Editing an antibody Fv against a Kocuria protein

The target is a pyridoxamine 5'-phosphate oxidase putative domain-containing protein from Kocuria.

Target sequence: MAGMTAENPYRDLTRDEMWQLLDDEPFGRLAVQAGGFVDIFPVNFVVHGKKLWFRTAPGSKLAALTVNDQVAFEADHRDEDRLRVSSVVLQGRARRVDDAQERELAESLGLRTWVRSFKPVFVVIEPDQIHGRSFPVGPADDSEDDDQD

Starting Fv, numbered sequentially along each chain: VH: QVQLQESGPGLVKPSETLSLTCTVSGGSISSDFWSWIRQPPGKGLEWIGYIVVNFYTSYNPSLKSRVTISVDTAKNQFSLNLNSVTAADTAVYYCARARIGEKDWDFVYVGFDVWGQGTPVTVSS VL: DIVMTQSPLSLPVTPGEPASMSCRSSQSLLLPPDLYLLDWYLQKPGQSPQLLIYLASDRASGVSDRFSGSGSGTNFTLKISRVEAEDVGVYYCMQSLELPFTFGPGTKVDIK

The two are predicted to dock like this:
């Protein structure tokens, strides 16, 4: 895109861009259905094997809600130099990690806790669909450029 | 508001099993850590164990061979069984809730923020 | 097991004046990088314990700002800026860094 490029205000991310965004962003928002309502939980997550891994406290509402259920997940990145946001929305299935080998894997991904008085709950999200977009933020971009009618 | 109430016999014979129930109201037992803590007469507090419903239990090693903590989610209750009691098990028994919260995307211990009123148990012939 | 000790075991106080008590652990209660897993509880006469302070310095919901906790490593302090008659009871510290959770022996606070 040389010199005079007016970027498309909205574009779809490629699959590689979506996974790179998820790999680079340490936090996202997990949406979970609970008895006719939808709750949103911020989570610190790690990408591994094209799955999202996170930990939560045992006895938390999130731990109780993520047992073999359909979920949606969102993470985004703000590019302050370009005044753009990229956002990824993922739909999939959350399941609790109970198997000893899988728990060992989760710990190796940096999800180990330092507290010795409880064991964390590990959750993996197995994606079904993933969608991503890039769009401008703040004042309309044409207010900075010569807005030619 | 979550409230806890202990119930059970106040007198238990030596060598028998002490059984207590804690009823939870104003909240669901399916979240949080649910603990038993005891206090012998004129003495300090001793943690017995906790249950995290649908996940696991943990017990004080000093009592582990004799203690079971269980849950009845339909009744919103959790229970303590302490086998083979002796006079040393005479105490006020409390149930208590603890939570693990989050701060700056990390886990934060909140402590035992809700307690039952306590139920005195005497082990005597 | 982490052994908790408290001093003094008996603390006579005068209403309106400050009071201070100590808790020590047999090993560091640090959760890296900078949190300490130490609680303070008050047990008023004839009542159940109530949580005052968690994470060494954070007040529980509804606890008066007359109470403050401080400390690091193995040494922790609870202060009452202005003692009131309702503050009478036994103050326990507890560590939650590792199982079993262990309490100190208590500091009994009484009005002189």
């Amino acid at each position: 895109m040389a010199g005079m490029t007016a970027e498309n205000p909205y574009r779809d991310l490629t699959r590689d861009e979506m996974w790179q965004l998820l790999d680079d962003e340490p936090f996202g928002r997990l949406a979970v259905q609970a008895g006719g309502f939808v709750d949103i939980f911020p989570v610190n997550f790690v990408v591994h094997g094209k799955k999202l891994w996170f930990r939560t406290a045992p006895g938390s509402k999130l731990a109780a809600l993520t047992v073999n259920d359909q979920v949606a997940f969102e993470a985004d990145h703000r590019d302050e130099d370009r005044l753009r946001v990229s956002s990824v929305v993922l739909q999939g299935r959350a399941r609790r990690v109970d198997d000893a080998q899988e728990r060992e894997l989760a710990e190796s991904l940096g999800l180990r806790t330092w507290v010795r008085s409880f064991k964390p709950v590990f959750v993996v999200i197995e994606p079904d669909q993933i969608h991503g977009r890039s769009f401008p933020v703040g004042p309309a971009d044409d207010s900075e450029d010569d807005d030619q009618d | 508001q979550v409230q806890l109430q202990e119930s059970g016999p106040g007198l238990v014979k030596p060598s028998e099993t002490l059984s207590l129930t804690c009823t939870v109201s104003g909240g669901s037992i399916s979240s949080d850590f649910w603990s038993w803590i005891r206090q012998p007469p004129g003495k300090g507090l001793e943690w017995i164990g906790y249950i995290v419903v649908n996940f696991y239990t943990s017990y004080n090693p000093s009592l582990k061979s004799r203690v079971t903590i269980s849950v009845d989610t339909a009744k919103n209750q959790f229970s303590l069984n302490l086998n083979s009691v002796t006079a040393a098990d005479t105490a006020v028994y409390y149930c208590a809730r603890a939570r693990i919260g989050e701060k700056d995307w990390d886990f934060v211990y909140v402590g035992f923020d809700v307690w039952g009123q306590g139920t005195p148990v005497t082990v005597s012939s | 097991d982490i052994v908790m000790t408290q001093s003094p075991l008996s603390l006579p106080v005068t209403p309106g004046e400050p009071a201070s008590m100590s808790c020590r652990s047999s090993q560091s209660l640090l959760l890296p990088p900078d949190l300490y897993l130490l609680d303070w509880y008050l047990q008023k006469p004839g009542q159940s314990p109530q949580l005052l302070i968690y994470l060494a310095s954070d007040r529980a919901s509804g606890v008066s700002d007359r109470f403050s906790g401080s400390g690091s490593g193995t040494n922790f302090t609870l202060k009452i800026s202005r003692v009131e008659a309702e503050d009478v009871g036994v103050y326990y510290c507890m560590q939650s860094l590792e199982l079993p959770f262990t309490f100190g022996p208590g500091t009994k606070v009484d009005i002189k």

All structures and binding outcomes here come from prediction rather than measurement.

The first candidate combines heavy Tyr56Asp in CDR-H2 with heavy Trp105Phe in CDR-H3, and predicted binding is unchanged. Aspartate gives up tyrosine's packing against target Pro58 and Lys119 and its hydrogen bond to the Lys119 backbone. Phenylalanine still covers target Phe27 and Pro42, suggesting that a smaller ring suffices there. The starting Fv remains the working design.

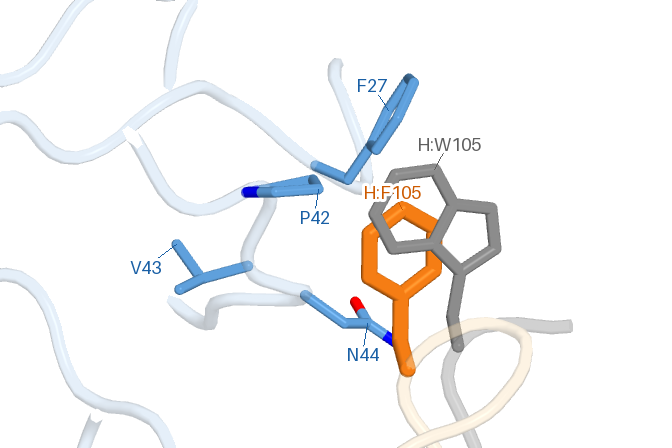
Heavy Trp105Phe near target Phe27 and Pro42, with the old side chain gray, the new one orange and target residues blue. Throughout, dashed lines are the polar contacts of just the one model drawn; the text counts only contacts that most of the models share.

Heavy Ser31Gly, Phe55Tyr and Tyr109Phe come with light Leu97Ile, and the predicted effect is positive. In CDR-H2, heavy Tyr55 keeps contact with target Val121 and trades Arg96 for Pro58. In CDR-L3, light Ile97 retains backbone hydrogen bonds to target Arg116 and Ser117 but stops packing against Arg116. Heavy positions 31 and 109 make little or no contact before or after. No edit can be credited alone, and all four enter the working design.

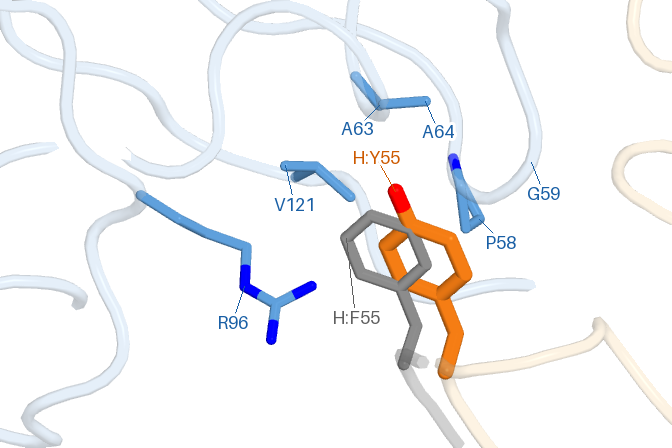
Heavy Phe55Tyr among target Pro58, Arg96 and Val121.

With heavy Phe33Trp in CDR-H1 and heavy Tyr55Met, the candidate ranks worse. Tryptophan keeps the packing against target Pro58 and Phe118 and adds a hydrogen bond to the Pro58 backbone. Methionine reaches target Arg96 as well as Pro58 and Val121. These contacts do not explain the decline, and neither edit is kept.

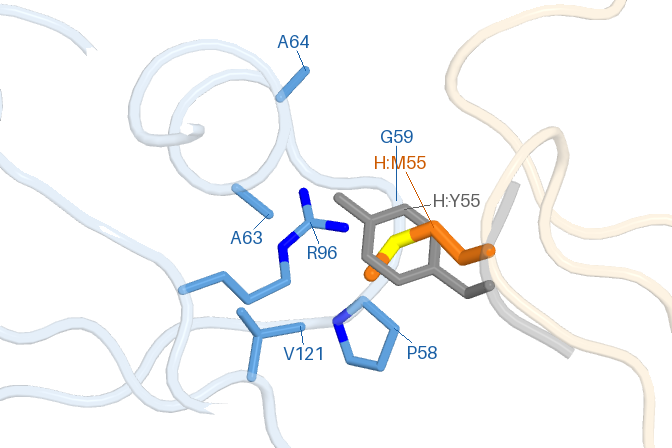
Heavy Tyr55Met beside target Pro58, Arg96 and Val121.

Pairing heavy Tyr56Glu with light Ile97Leu is predicted to weaken binding greatly. Glutamate lies against target Lys119 but loses the bond to its backbone and the Pro58 contact, so an opposite charge seems a poor substitute for the ring. Leucine regains packing against target Arg116, while light Leu31 and Pro32 lose target Trp114. The pair is discarded.

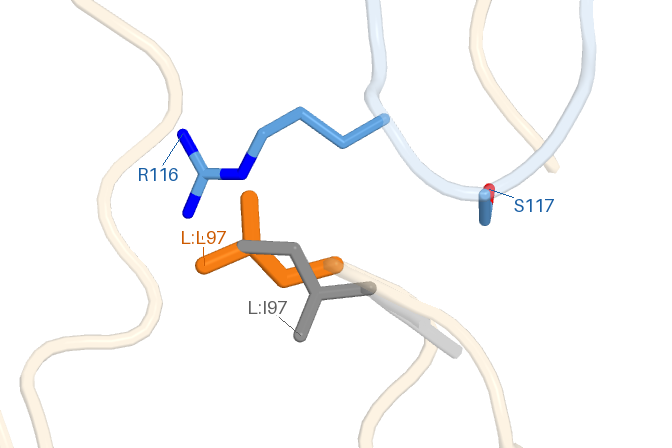
Light Ile97Leu beside target Arg116 and Ser117.

Heavy Trp105Asp and Phe107Asp, both in CDR-H3, rank far worse and are dropped. In the working design, heavy Trp105 covers target Phe27 and Pro42 through Asn44, while heavy Phe107 meets target Arg55, Thr56, Ala57 and Phe118. The candidate cannot be placed reliably, so its contacts are unknown. Small charged groups, which are costly to bury, probably cannot replace these broad rings.

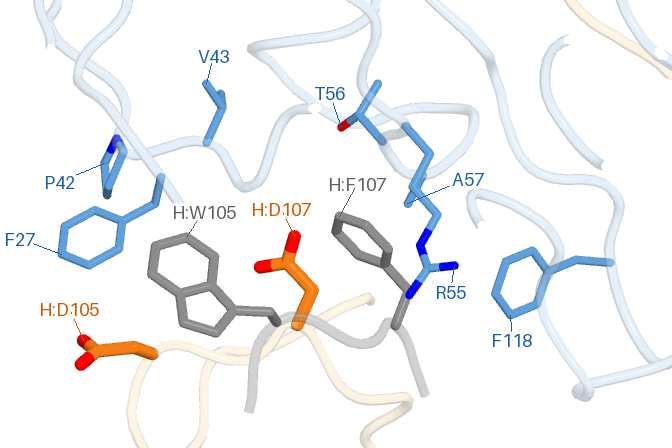
Heavy Trp105Asp and Phe107Asp laid onto the earlier pose, near target Phe27, Pro42, Ala57 and Phe118.

When heavy Tyr56Asp accompanies light Ile97Leu, predicted binding is reduced. Leucine preserves the backbone bonds to target Arg116 and Ser117, but aspartate loses target Pro58 and only grazes Lys119. That loss is a plausible cause, although the same aspartate is tolerated in the first candidate, so its cost may depend on the surrounding edits. The working design stands.

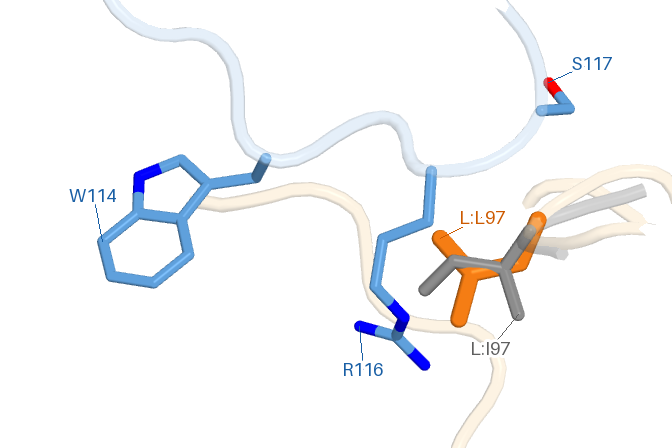
Light Ile97Leu with target Trp114, Arg116 and Ser117.

For heavy Trp105Tyr with Phe107Asp, the predicted effect is strongly negative. The Fv shifts: tyrosine leaves the target patch around Phe27 and Pro42, aspartate retains only target Ala57, and heavy Tyr55 and Tyr56 both lose target Pro58. Since heavy position 105 is still aromatic, suspicion falls mainly on the aspartate. Neither edit is retained.

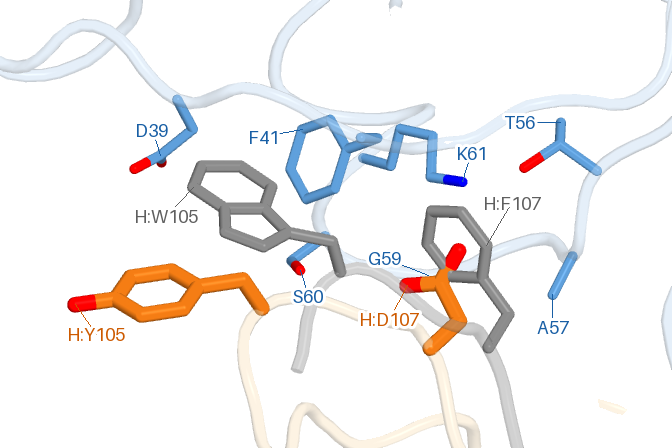
Heavy Trp105Tyr and Phe107Asp near target Phe41 and Ala57, with the old binder laid onto the new pose.

Heavy Tyr50His in CDR-H2 and light Glu98His in CDR-L3 leave predicted binding essentially unchanged. Heavy His50 loses the hydrogen bond to the target Ser117 backbone, and light His98 rests against target Arg116 without the former salt bridge. Light Ile97 also loses its backbone bonds. New hydrogen bonds from heavy Tyr55 to target Arg103 and Pro120 may compensate. The edits are not adopted.

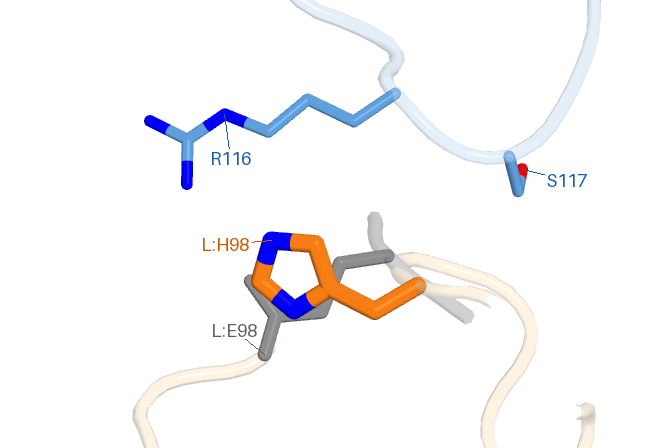
Light Glu98His beside target Arg116 and Ser117.

Heavy Asp104Gly with Trp105Phe is expected to enhance affinity. Phenylalanine covers the same target residues as tryptophan, Phe27 and Pro42 through Asn44, and heavy position 104 has no stable contact in either form. Glycine may let CDR-H3 settle more comfortably, or the smaller ring may fit better, but the contacts cannot decide this. Both edits join the working design.

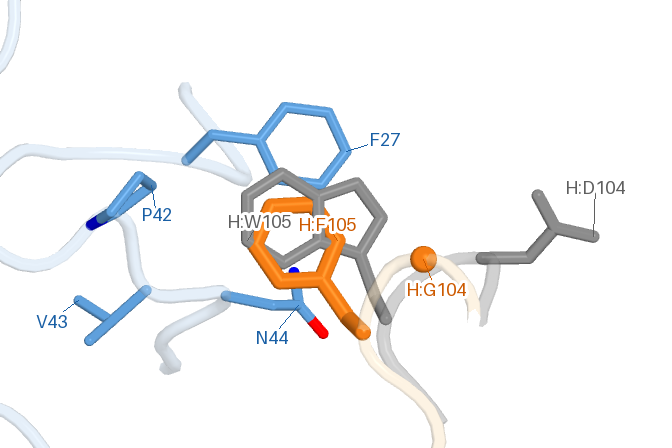
Heavy Asp104Gly and Trp105Phe with target Phe27, Pro42, Val43 and Asn44.

A candidate carrying heavy Tyr55Leu and Asp106Trp ranks far worse. Tyrosine now spans target Pro58, Gly59, Arg96 and Val121, whereas leucine reaches only Pro58. In CDR-H3, tryptophan exchanges a salt bridge to target Arg55 for packing against Trp114. The added hydrophobic contact apparently cannot repay these losses, and the candidate is set aside.

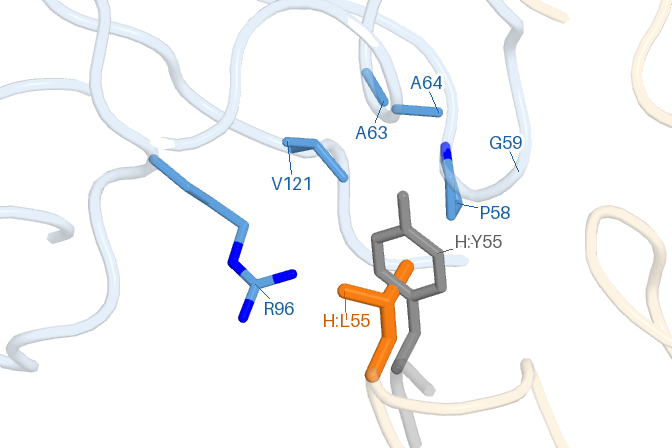
Heavy Tyr55Leu among target Pro58, Gly59, Arg96 and Val121.

Together, heavy Gly31Ser, Tyr55Ile and Tyr56Asp and light Ser96Thr are expected to reduce affinity sharply. Isoleucine loses target Gly59 and Arg96, and aspartate loses target Pro58 and the Lys119 backbone bond. Heavy Ser31 stays peripheral, and light Thr96 keeps its backbone bond to target Ser117. Removing the neighboring CDR-H2 rings is the likeliest cause. None of the edits is carried forward.

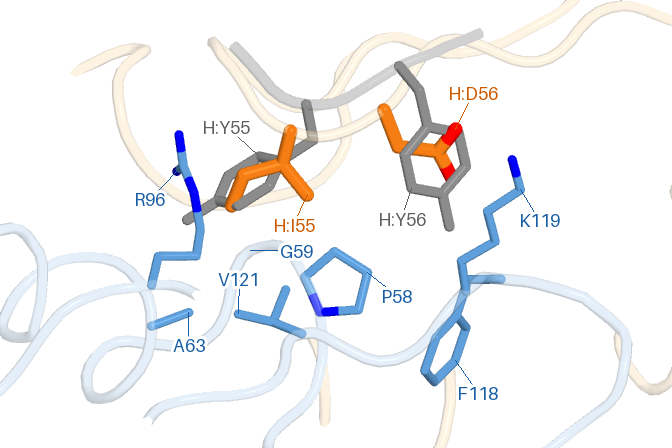
Heavy Tyr55Ile and Tyr56Asp near target Pro58, Arg96, Lys119 and Val121.

Heavy Tyr56Phe with light Phe101Pro in CDR-L3 has a strongly negative predicted effect. Heavy Phe56 still lies against target Pro58 and Lys119 but lacks the hydroxyl that bonds to the backbone. Proline loses contact with target Ser117 and may distort its own loop, while heavy Phe109 separates from target Ser117 and Phe118. Either edit could be responsible, and both are dropped.

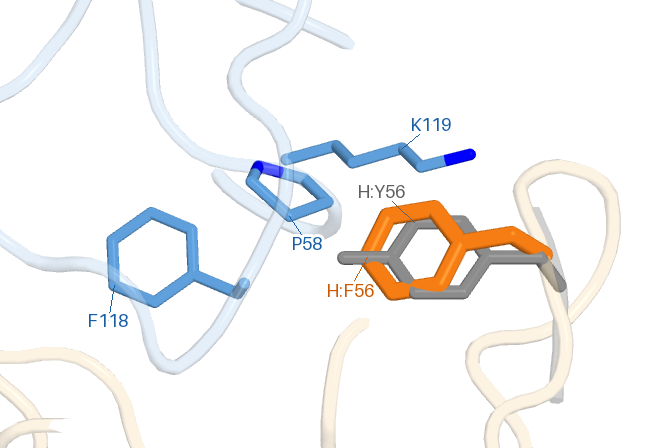
Heavy Tyr56Phe beside target Pro58, Phe118 and Lys119.

With heavy Tyr55Ile and Phe107Asp, predicted binding is greatly reduced. The pose moves, leaving isoleucine with only target Val121 and aspartate with only target Ala57. Every candidate containing heavy Asp107 has a shifted or uncertain pose, which suggests that the phenylalanine anchors CDR-H3. The working design is retained.

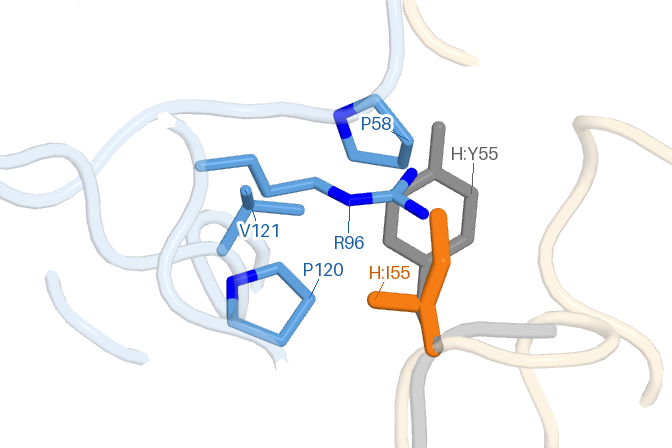
Heavy Tyr55Ile near target Pro58 and Val121, with the old binder laid onto the new pose.

Heavy Tyr55Phe and light Pro32Ala in CDR-L1 rank about level with the working design. Phenylalanine holds target Pro58, Arg96 and Val121 and loses only Gly59, so the ring seems more important than its hydroxyl. Light positions 31 and 32 both release target Trp114 at no evident net cost. Neither edit is taken up.

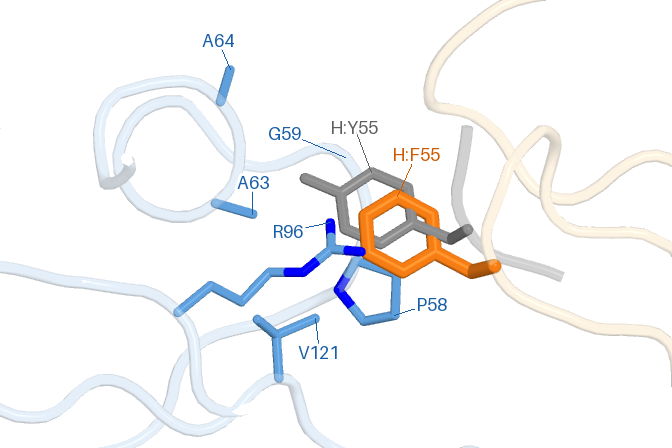
Heavy Tyr55Phe among target Pro58, Gly59, Arg96 and Val121.

Light Leu30Gln with Phe101Leu is predicted to strengthen binding. Light position 30, in CDR-L1, makes no persistent contact before or after, and Leu101 only brushes target Ser117, where phenylalanine had packed. However, light Leu99 gains a backbone hydrogen bond to target Arg116. A smaller side chain may let CDR-L3 sit better, though the edits are not tested separately. Both pass into the working design.

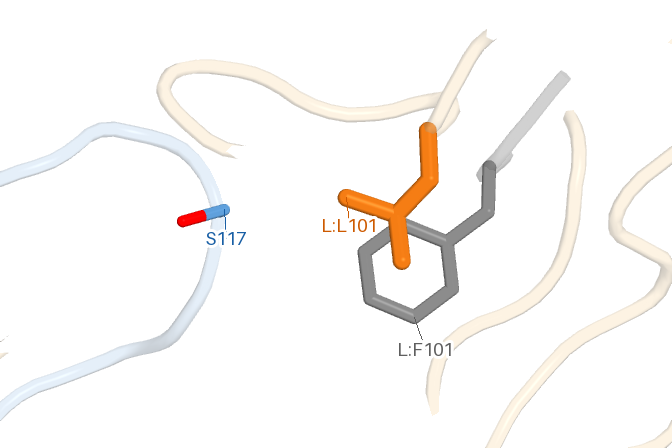
Light Phe101Leu beside target Ser117.

Combining heavy Tyr55His with light Leu99Asp gives a candidate that ranks far worse. It replaces the tyrosine lying between target Pro58 and Val121 and the leucine resting against target Ser117. No dependable pose emerges, so a penalty for greater polarity at these sites is only an inference. The edits are discarded.

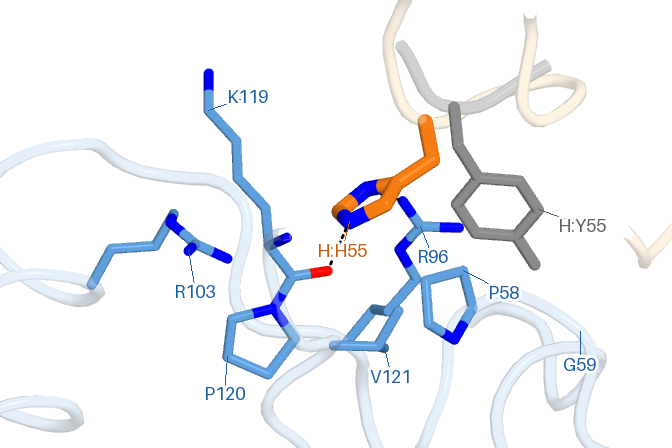
Heavy Tyr55His with target Pro58, Arg96 and Val121.

Heavy Tyr50Phe and light Ile97Gly are expected to reduce affinity substantially. Both positions lose their hydrogen bonds to target Ser117, and heavy Asp106 loses its salt bridge, now with target Arg112. The earlier histidine pair sheds those Ser117 bonds without a net penalty, so they cannot be the whole explanation; glycine may also loosen CDR-L3. Neither edit is kept.

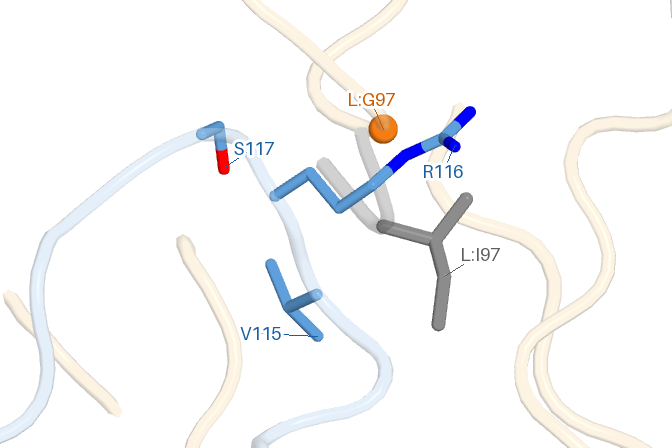
Light Ile97Gly beside target Val115, Arg116 and Ser117.

The best design overall carries heavy Ser31Gly, Phe55Tyr, Asp104Gly, Trp105Phe and Tyr109Phe, with light Leu30Gln, Leu97Ile and Phe101Leu. It ranks far better than the starting Fv, and its interface is predicted with moderate confidence.

Final sequence: VH: QVQLQESGPGLVKPSETLSLTCTVSGGSISGDFWSWIRQPPGKGLEWIGYIVVNYYTSYNPSLKSRVTISVDTAKNQFSLNLNSVTAADTAVYYCARARIGEKGFDFVFVGFDVWGQGTPVTVSS VL: DIVMTQSPLSLPVTPGEPASMSCRSSQSLQLPPDLYLLDWYLQKPGQSPQLLIYLASDRASGVSDRFSGSGSGTNFTLKISRVEAEDVGVYYCMQSIELPLTFGPGTKVDIK

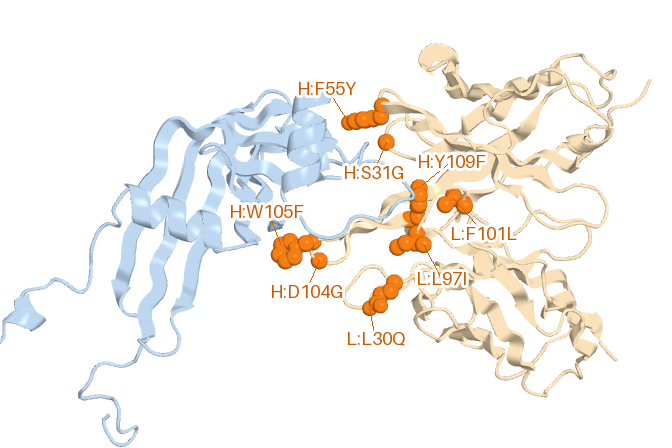
The final complex, with the target pale blue, the binder pale orange and side chains that differ from the start as orange spheres.

Against this target, the predictions favor aromatic heavy-chain side chains: tyrosine or phenylalanine at 55 against target Pro58 and Val121, tyrosine at 56 for the target Lys119 backbone, phenylalanine or tryptophan at 105 over target Phe27 and Pro42, and phenylalanine at 107 against target Ala57 and Phe118. They also favor keeping heavy Phe33 beside target Pro58, and heavy Asp106 for its salt bridge to a target arginine.

In the light chain, they favor a CDR-L3 backbone that hydrogen-bonds to target Arg116 and Ser117, with aliphatic side chains at light 97, 99 and 101. Changes to avoid include aspartate at heavy 105, heavy 107 or light 99, nonaromatic residues or histidine at heavy 55, glycine at light 97, proline at light 101 and, in most settings, an acid at heavy 56. Because every candidate combines edits, each of these preferences remains an inference.